User: How can a nanobody grip a site where acidic side chains, which need polar partners, lie among greasy ones that favor burial? The target is a carrier domain-containing protein from Oxalobacteraceae.

Target sequence: MSDFNNRAALEQKIADILRKLLMIEDDIVLDVKADLVGQIGLDSIEAFDAVATLHEILGESIPTTFNPKASNSIDLLSTYIFQQFGDTGVGKILAVDIDELNMADADDSL

Starting nanobody: EVQLLESGGGLVQAGDSLRLSCAASGRTSSIKASGWFRQAPGKEREFVAAIGSSSGVTYYADSVKGRFTISRDNAKNTVYLQMNSLKPEDTAIYYCAAASGYSQLRRRDERLYNYWGQGTQVTVSS

Backbone model:
Amino acid sequence: MSDFNNRAALEQKIADILRKLLMIEDDIVLDVKADLVGQIGLDSIEAFDAVATLHEILGESIPTTFNPKASNSIDLLSTYIFQQFGDTGVGKILAVDIDELNMADADDSL
Amino acid sequence: EVQLLESGGGLVQAGDSLRLSCAASGRTSSIKASGWFRQAPGKEREFVAAIGSSSGVTYYADSVKGRFTISRDNAKNTVYLQMNSLKPEDTAIYYCAAASGYSQLRRRDERLYNYWGQGTQVTVSS
Repeated sequence: MSDFNNRAALEQKIADILRKLLMIEDDIVLDVKADLVGQIGLDSIEAFDAVATLHEILGESIPTTFNPKASNSIDLLSTYIFQQFGDTGVGKILAVDIDELNMADADDSL
Repeated sequence: EVQLLESGGGLVQAGDSLRLSCAASGRTSSIKASGWFRQAPGKEREFVAAIGSSSGVTYYADSVKGRFTISRDNAKNTVYLQMNSLKPEDTAIYYCAAASGYSQLRRRDERLYNYWGQGTQVTVSS
């Protein structure tokens, strides 16, 4: 079935979302299991903004029981999305158009 | 196209409370974040508060944290700013703003908001 393929696709999509949001250079490889603080210098504000962005894509509020450790790696974020929102939520993340994430990219109009 | 209309401004005494409302119309499903900005006479417009439309994440300027609360009623397409313990320094025109992109990064930056209301005056006398 597609659950195994969806996990890898979800991990790649989250990596692509993070790359776009944080303007990570294309030549930097994002390891899905490695700590995001260590690999890209993600601070706690950026981590929370990424979580908030994922929930806007999902159309869901952030649960009051949300564990911030879920944002420590792409792997943990993927686990959280599967556990909390199931195949429906995974599908919403997979469907997002990366080019439409930011209306105001880091261009000169900012 | 989204249109925003603020209401609830007025003249109050220091220490009083006011609630501002921002009613959205048009393609309101495109709104992913809403915010409040304010501009005092002779000053640049400054960020006050923001809220993610679905996530519910809130952001506040340090000068209003603990006194102001942003909230949202999605059924009414309306965002509120509850302003408690008002000070003369809060006197300003308050603007409602909305953004259509999913990113919640830089919600304090007014350049990320593509829809704006006309503003409502809040005056706090000492």

Advisor: It has to satisfy both kinds of chemistry at once. All structures and binding changes here are predictions rather than measurements, and numbering runs sequentially along each chain, not by an antibody scheme.

Initially, the binder's CDR2 serines 53 to 55 hydrogen-bond to target Glu56, while CDR3 lies across target Leu21, Thr53, Ile57 and Leu101. Each trial is compared with the parent sequence, the best design so far.

User: What does G101K+Q104L do in CDR3?

Advisor: It is predicted to be strongly deleterious. In the parent sequence, binder Gly101 grazes target Leu101 and Met103, and binder Gln104 lies against target Ala52, Thr53 and Glu56, its backbone hydrogen-bonding to Thr53. The variant has no reliable pose, so neither mutation can be singled out.

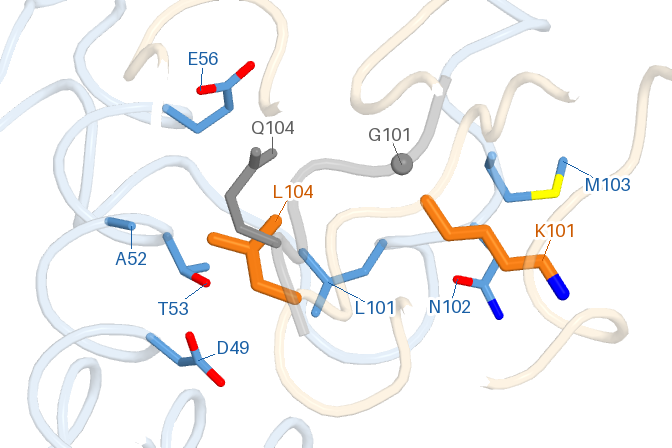
G101K+Q104L near target Thr53, Glu56 and Leu101, with old side chains gray, new ones orange and target residues blue. In every panel, a dashed line is a polar contact in that particular model; some don't hold up in repeat predictions, and the text doesn't count them.

User: And R108P+D109S, further along that loop?

Advisor: This pair is expected to reduce affinity. Neither binder residue touches the target consistently beforehand, and the variant cannot be placed with confidence. The contacts offer no explanation, though removing two charges and adding a proline might reshape CDR3.

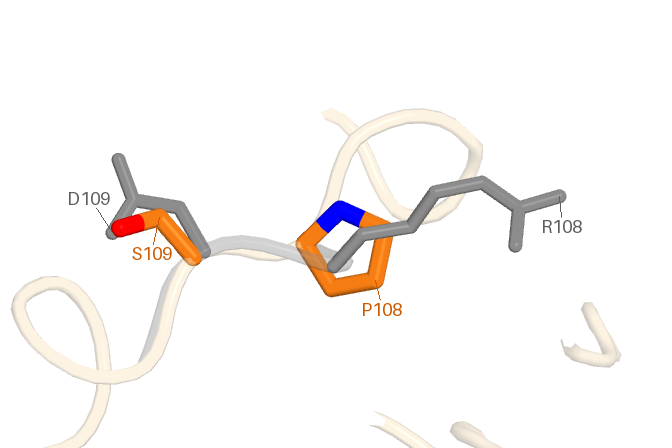
R108P+D109S laid onto the earlier pose, with no target residue close enough to draw.

User: What about G101K+S103I?

Advisor: The combination is predicted to be beneficial, and becomes the parent sequence. Binder Lys101 rests against target Glu100 and Asn102, an acidic neighborhood that should suit it. Binder Ile103 only brushes target Asn102 and Met103, where serine made a backbone hydrogen bond with target Leu101.

The pose shifts. Binder Arg106 gains contact with target Ile45 and a salt bridge to target Asp49, while binder Ser55 and Tyr102 give up some contacts. The benefit may come from this reseating as a whole.

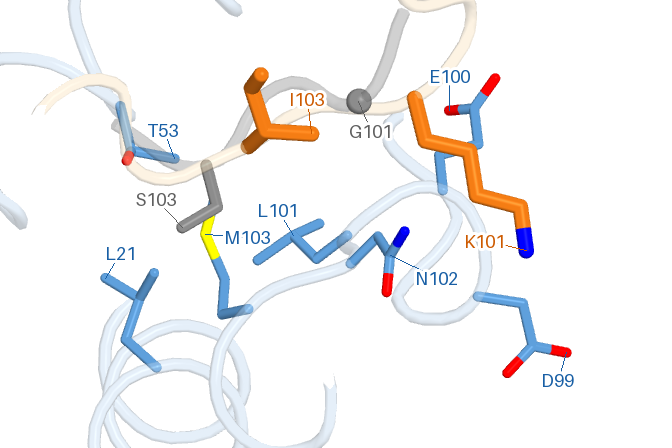
G101K+S103I near target Glu100, Leu101, Asn102 and Met103.

User: How does G52E+R106F fare?

Advisor: A large drop in affinity is expected, with no dependable pose. Phenylalanine cannot replace binder Arg106's salt bridge to target Asp49. In CDR2, glutamate puts negative charge where binder Gly52 skims target Glu56. Either mutation could be responsible.

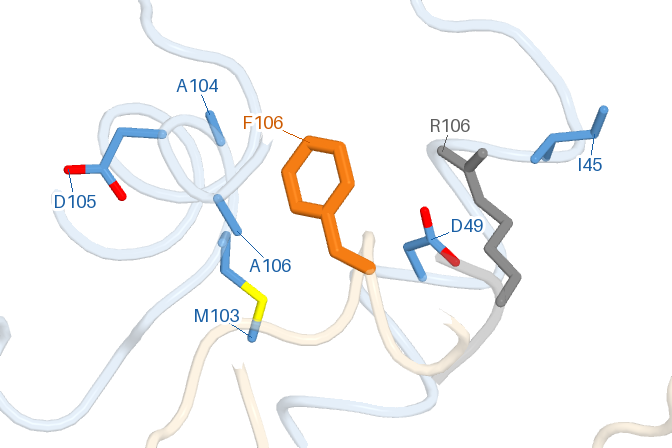
R106F laid onto the earlier pose, near target Ile45 and Asp49.

User: What happens with V57Y+L112V?

Advisor: The prediction is deleterious. In CDR2, binder Val57 touches target Phe48, Ala52 and Ile62; tyrosine keeps the first two but trades Ile62 for Asp49. In CDR3, Val112 sits more closely against target Asn102 than leucine does.

Elsewhere, binder Ser55 regains target Ile62 and binder Arg106 adds a salt bridge to target Glu46, but binder Tyr102 loses target Val96. That hydrophobic contact may matter, though these mixed changes do not settle the cause.

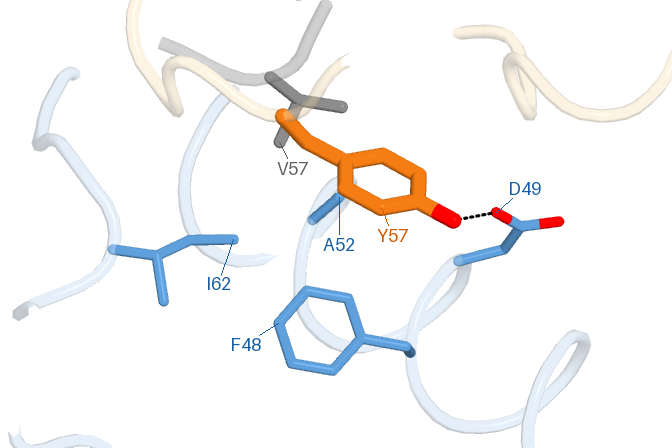
V57Y near target Phe48, Asp49, Ala52 and Ile62.

User: And S55N+R107E?

Advisor: These mutations are expected to reduce affinity sharply. Binder Ser55 hydrogen-bonds to target Glu56 through side chain and backbone, and pairs with the backbone of target Ile62. Of these bonds, asparagine keeps only the backbone one to Glu56, instead reaching target His55 and the backbone of Ala52.

Binder Glu107 loses arginine's faint contact with target Met103 and adds negative charge near an acidic protein. The pose moves, and binder Tyr102 again leaves target Val96. Disruption of the serine's bonds is one plausible cause.

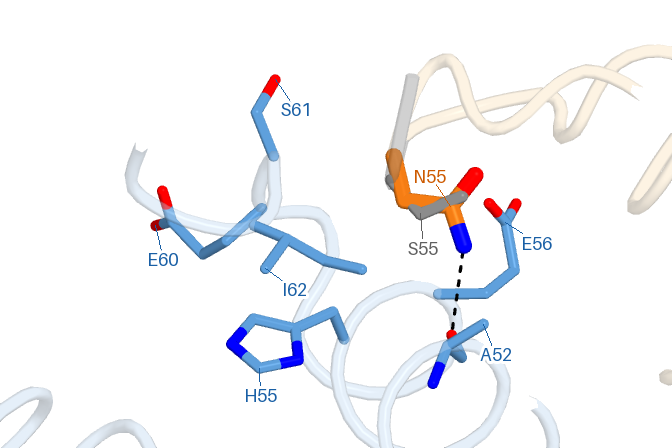
S55N near target Ala52, His55, Glu56 and Ile62.

User: What does K32N+L112Y do?

Advisor: It is predicted to be highly deleterious, leaving the binding mode uncertain. In the parent sequence, CDR1 Lys32 lightly touches target Glu56, and binder Leu112 just reaches target Asn102. Lost charge attraction or added bulk could matter, but such slight contacts explain little.

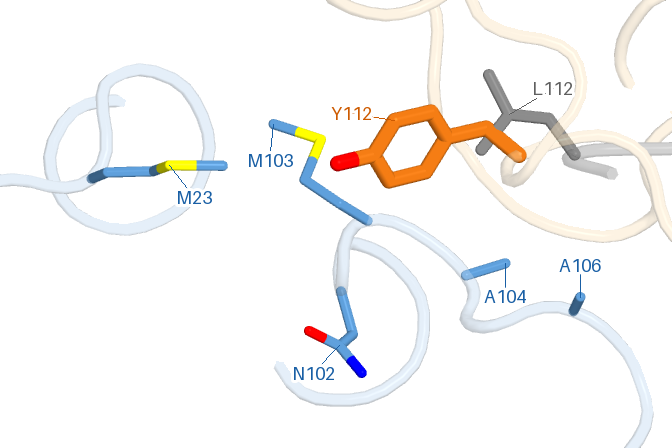
L112Y near target Asn102, Met103 and Ala104.

User: How about Y59K+R111I?

Advisor: Affinity is expected to fall steeply. Binder Tyr59, in CDR2, skims target Phe48 and Asp49, while binder Arg111, in CDR3, brushes the target's tail at Asp108, Ser109 and Leu110. No convincing pose emerges. Losing a positive charge beside that acidic tail may hurt, as may losing the aromatic ring.

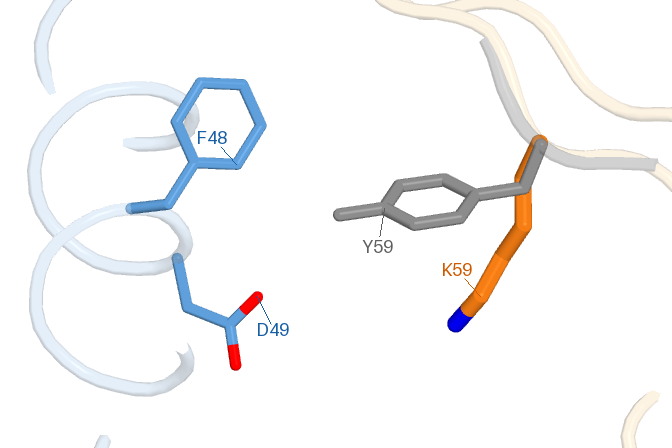
Y59K laid onto the earlier pose, near target Phe48 and Asp49.

User: What is the effect of S53D+Y102F?

Advisor: It is predicted to be deleterious. Binder Asp53 keeps serine's backbone hydrogen bond to target Glu56, but brings two negative charges together. Binder Phe102 preserves tyrosine's contacts with target Glu56, Ile57, Val96, Glu100 and Leu101, along with its backbone bonds. Repulsion is the likelier explanation, although the missing hydroxyl is not tested alone.

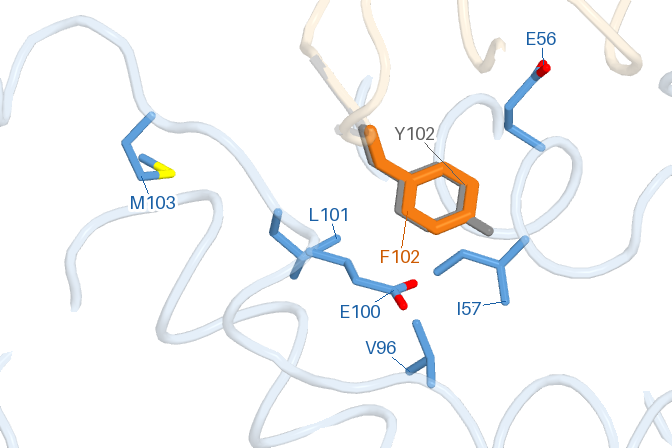
Y102F near target Glu56, Ile57, Val96 and Leu101.

User: And Q104L+N114D?

Advisor: This pair is expected to enhance affinity, and is carried into the parent sequence. Binder Gln104 hydrogen-bonds to the backbone of target Leu21 and touches target Met103. Leucine gives up the bond but nestles against Leu21, Asp49 and Met103. Binder residue 114 has no lasting target contact in either form.

Hydrophobic packing between Leu21 and Met103 plausibly supplies the gain. Q104L also appears in the unfavorable first trial, without Ile103 or Asp114, so its effect seems to depend on context.

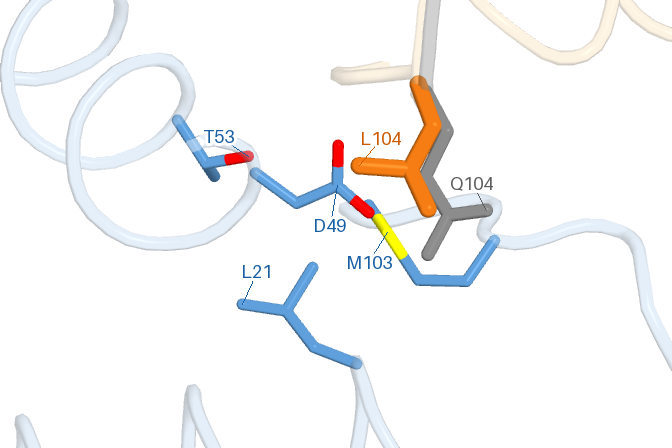
Q104L near target Leu21, Asp49, Thr53 and Met103.

User: What about S55R+Y59P, both in CDR2?

Advisor: The predicted effect is severely deleterious, and no pose is trustworthy. Arginine might seem suited to target Glu56, but it replaces the small binder Ser55 hydroxyl already bonded there. Proline replaces binder Tyr59, which only grazes target Phe48, and could distort the strand. The two effects cannot be separated.

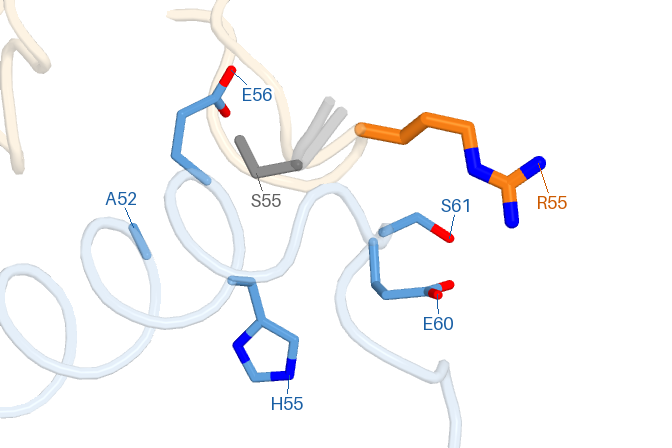
S55R laid onto the earlier pose, near target His55, Glu56 and Glu60.

User: How does S55G+L112Y turn out?

Advisor: It is expected to reduce affinity greatly, again without a well-defined complex. Glycine removes binder Ser55's side-chain bond to target Glu56, and tyrosine enlarges binder Leu112, which now rests on target Asn102. Every Ser55 replacement so far loses that hydroxyl, but L112Y also recurs in unfavorable pairs, so both remain suspects.

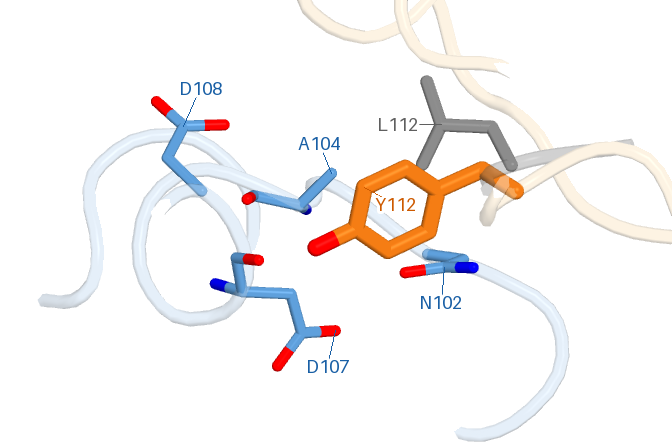
L112Y laid onto the earlier pose, near target Asn102, Ala104 and Asp107.

User: What does L104I+R108P do?

Advisor: It is predicted to be beneficial, giving a new parent sequence. Binder Ile104 touches the same target residues as leucine: Leu21, Asp49 and Met103. Binder residue 108 stays clear of the target.

The unchanged contacts leave the gain unexplained, though isoleucine may fit better or proline may steady the loop. The earlier predicted loss with R108P may therefore reflect D109S or the different background.

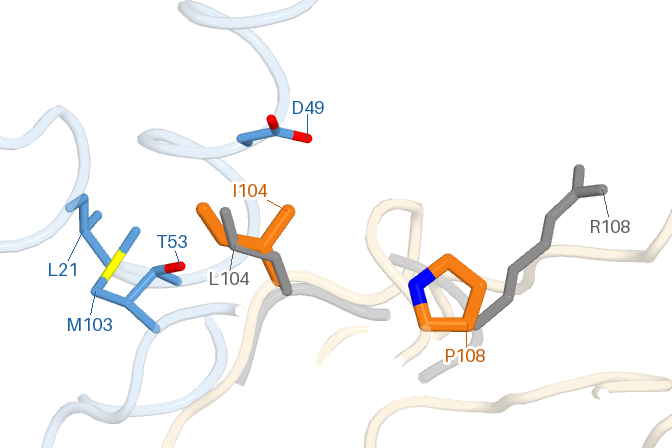
L104I+R108P, with target Leu21, Asp49, Thr53 and Met103.

User: And S54K+I104N?

Advisor: A major loss of affinity is expected, with no credible pose. Binder Ser54 lies against target Gly59 and uses its backbone to bond with target Glu56 and Ser61, a close fit that lysine may disturb. Asparagine puts a polar amide where binder Ile104 meets target Leu21 and Met103, probably sacrificing hydrophobic packing.

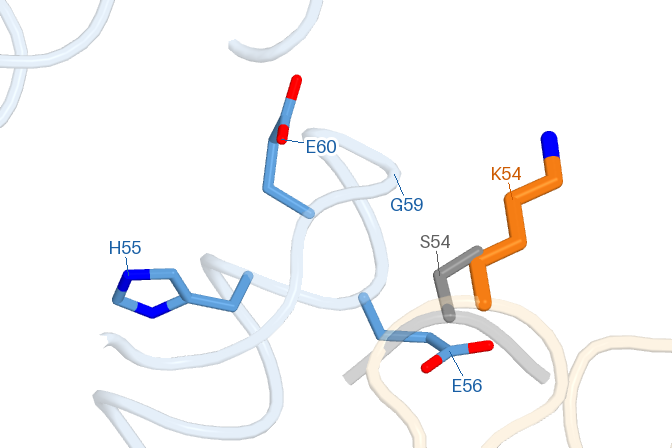
S54K near target His55, Glu56, Gly59 and Glu60.

User: What happens with Y102Q+I103P?

Advisor: These are predicted to be strongly deleterious, and the variant's placement is unresolved. Glutamine removes binder Tyr102's ring from target Ile57, Val96 and Leu101. Binder Ile103 only skims target Thr53 and Asn102, but proline there could bend the backbone through which Tyr102 bonds to target Glu100 and Asn102.

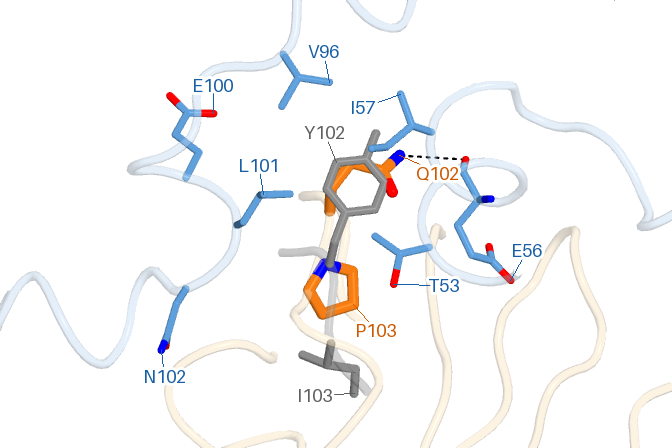
Y102Q+I103P near target Thr53, Ile57, Val96 and Leu101.

User: How about K32Y+S53A?

Advisor: The pair is expected to reduce affinity substantially. Binder Tyr32 grazes target Glu56 as lysine does, and binder Ala53 keeps serine's backbone bond to it. Elsewhere, binder Lys101 loses a hydrogen bond to the backbone of target Asp99. So little change hardly explains the size of the effect, though both Lys32 replacements remove a positive charge near Glu56.

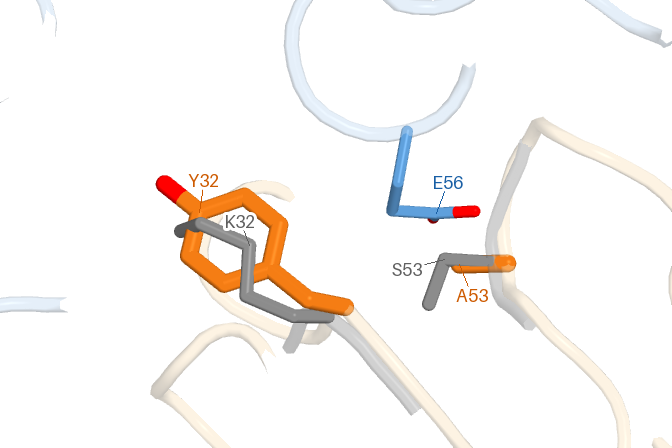
K32Y+S53A near target Glu56.

User: Which design is best overall?

Advisor: The one carrying G101K+S103I+Q104I+R108P+N114D, all in CDR3. It is predicted to bind far better than the start, with a confidently modelled interface.

Final sequence: EVQLLESGGGLVQAGDSLRLSCAASGRTSSIKASGWFRQAPGKEREFVAAIGSSSGVTYYADSVKGRFTISRDNAKNTVYLQMNSLKPEDTAIYYCAAASKYIILRRPDERLYDYWGQGTQVTVSS

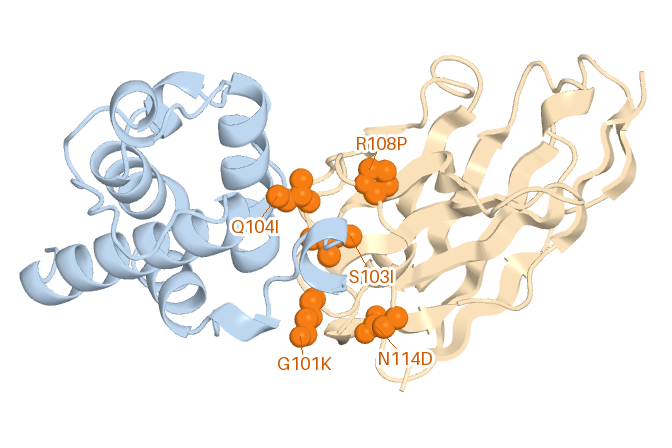
The final complex, with the target pale blue, the binder pale orange and side chains differing from the start as orange spheres.

User: So what does this target want from a binder?

Advisor: The predictions favor small polar residues in CDR2: serines 53 to 55 hydrogen-bonding to target Glu56, with backbone pairing to target Ser61 and Ile62, and a compact Val57 against target Phe48.

In CDR3, they favor an aromatic ring at 102 against target Ile57, Val96 and Leu101, and a branched hydrophobic side chain at 104 between target Leu21 and Met103, with Ile103 alongside. Positive charges surround these contacts: binder Lys101 beside target Asp99 and Glu100, Arg106 paired with target Asp49, and Arg111 with target Asp105.

They disfavor acids near target Glu56, replacing the CDR2 serines, removing binder Lys32, Arg106 or Arg111, and tyrosine at binder 112. Because every trial changes two residues, these preferences remain inferences.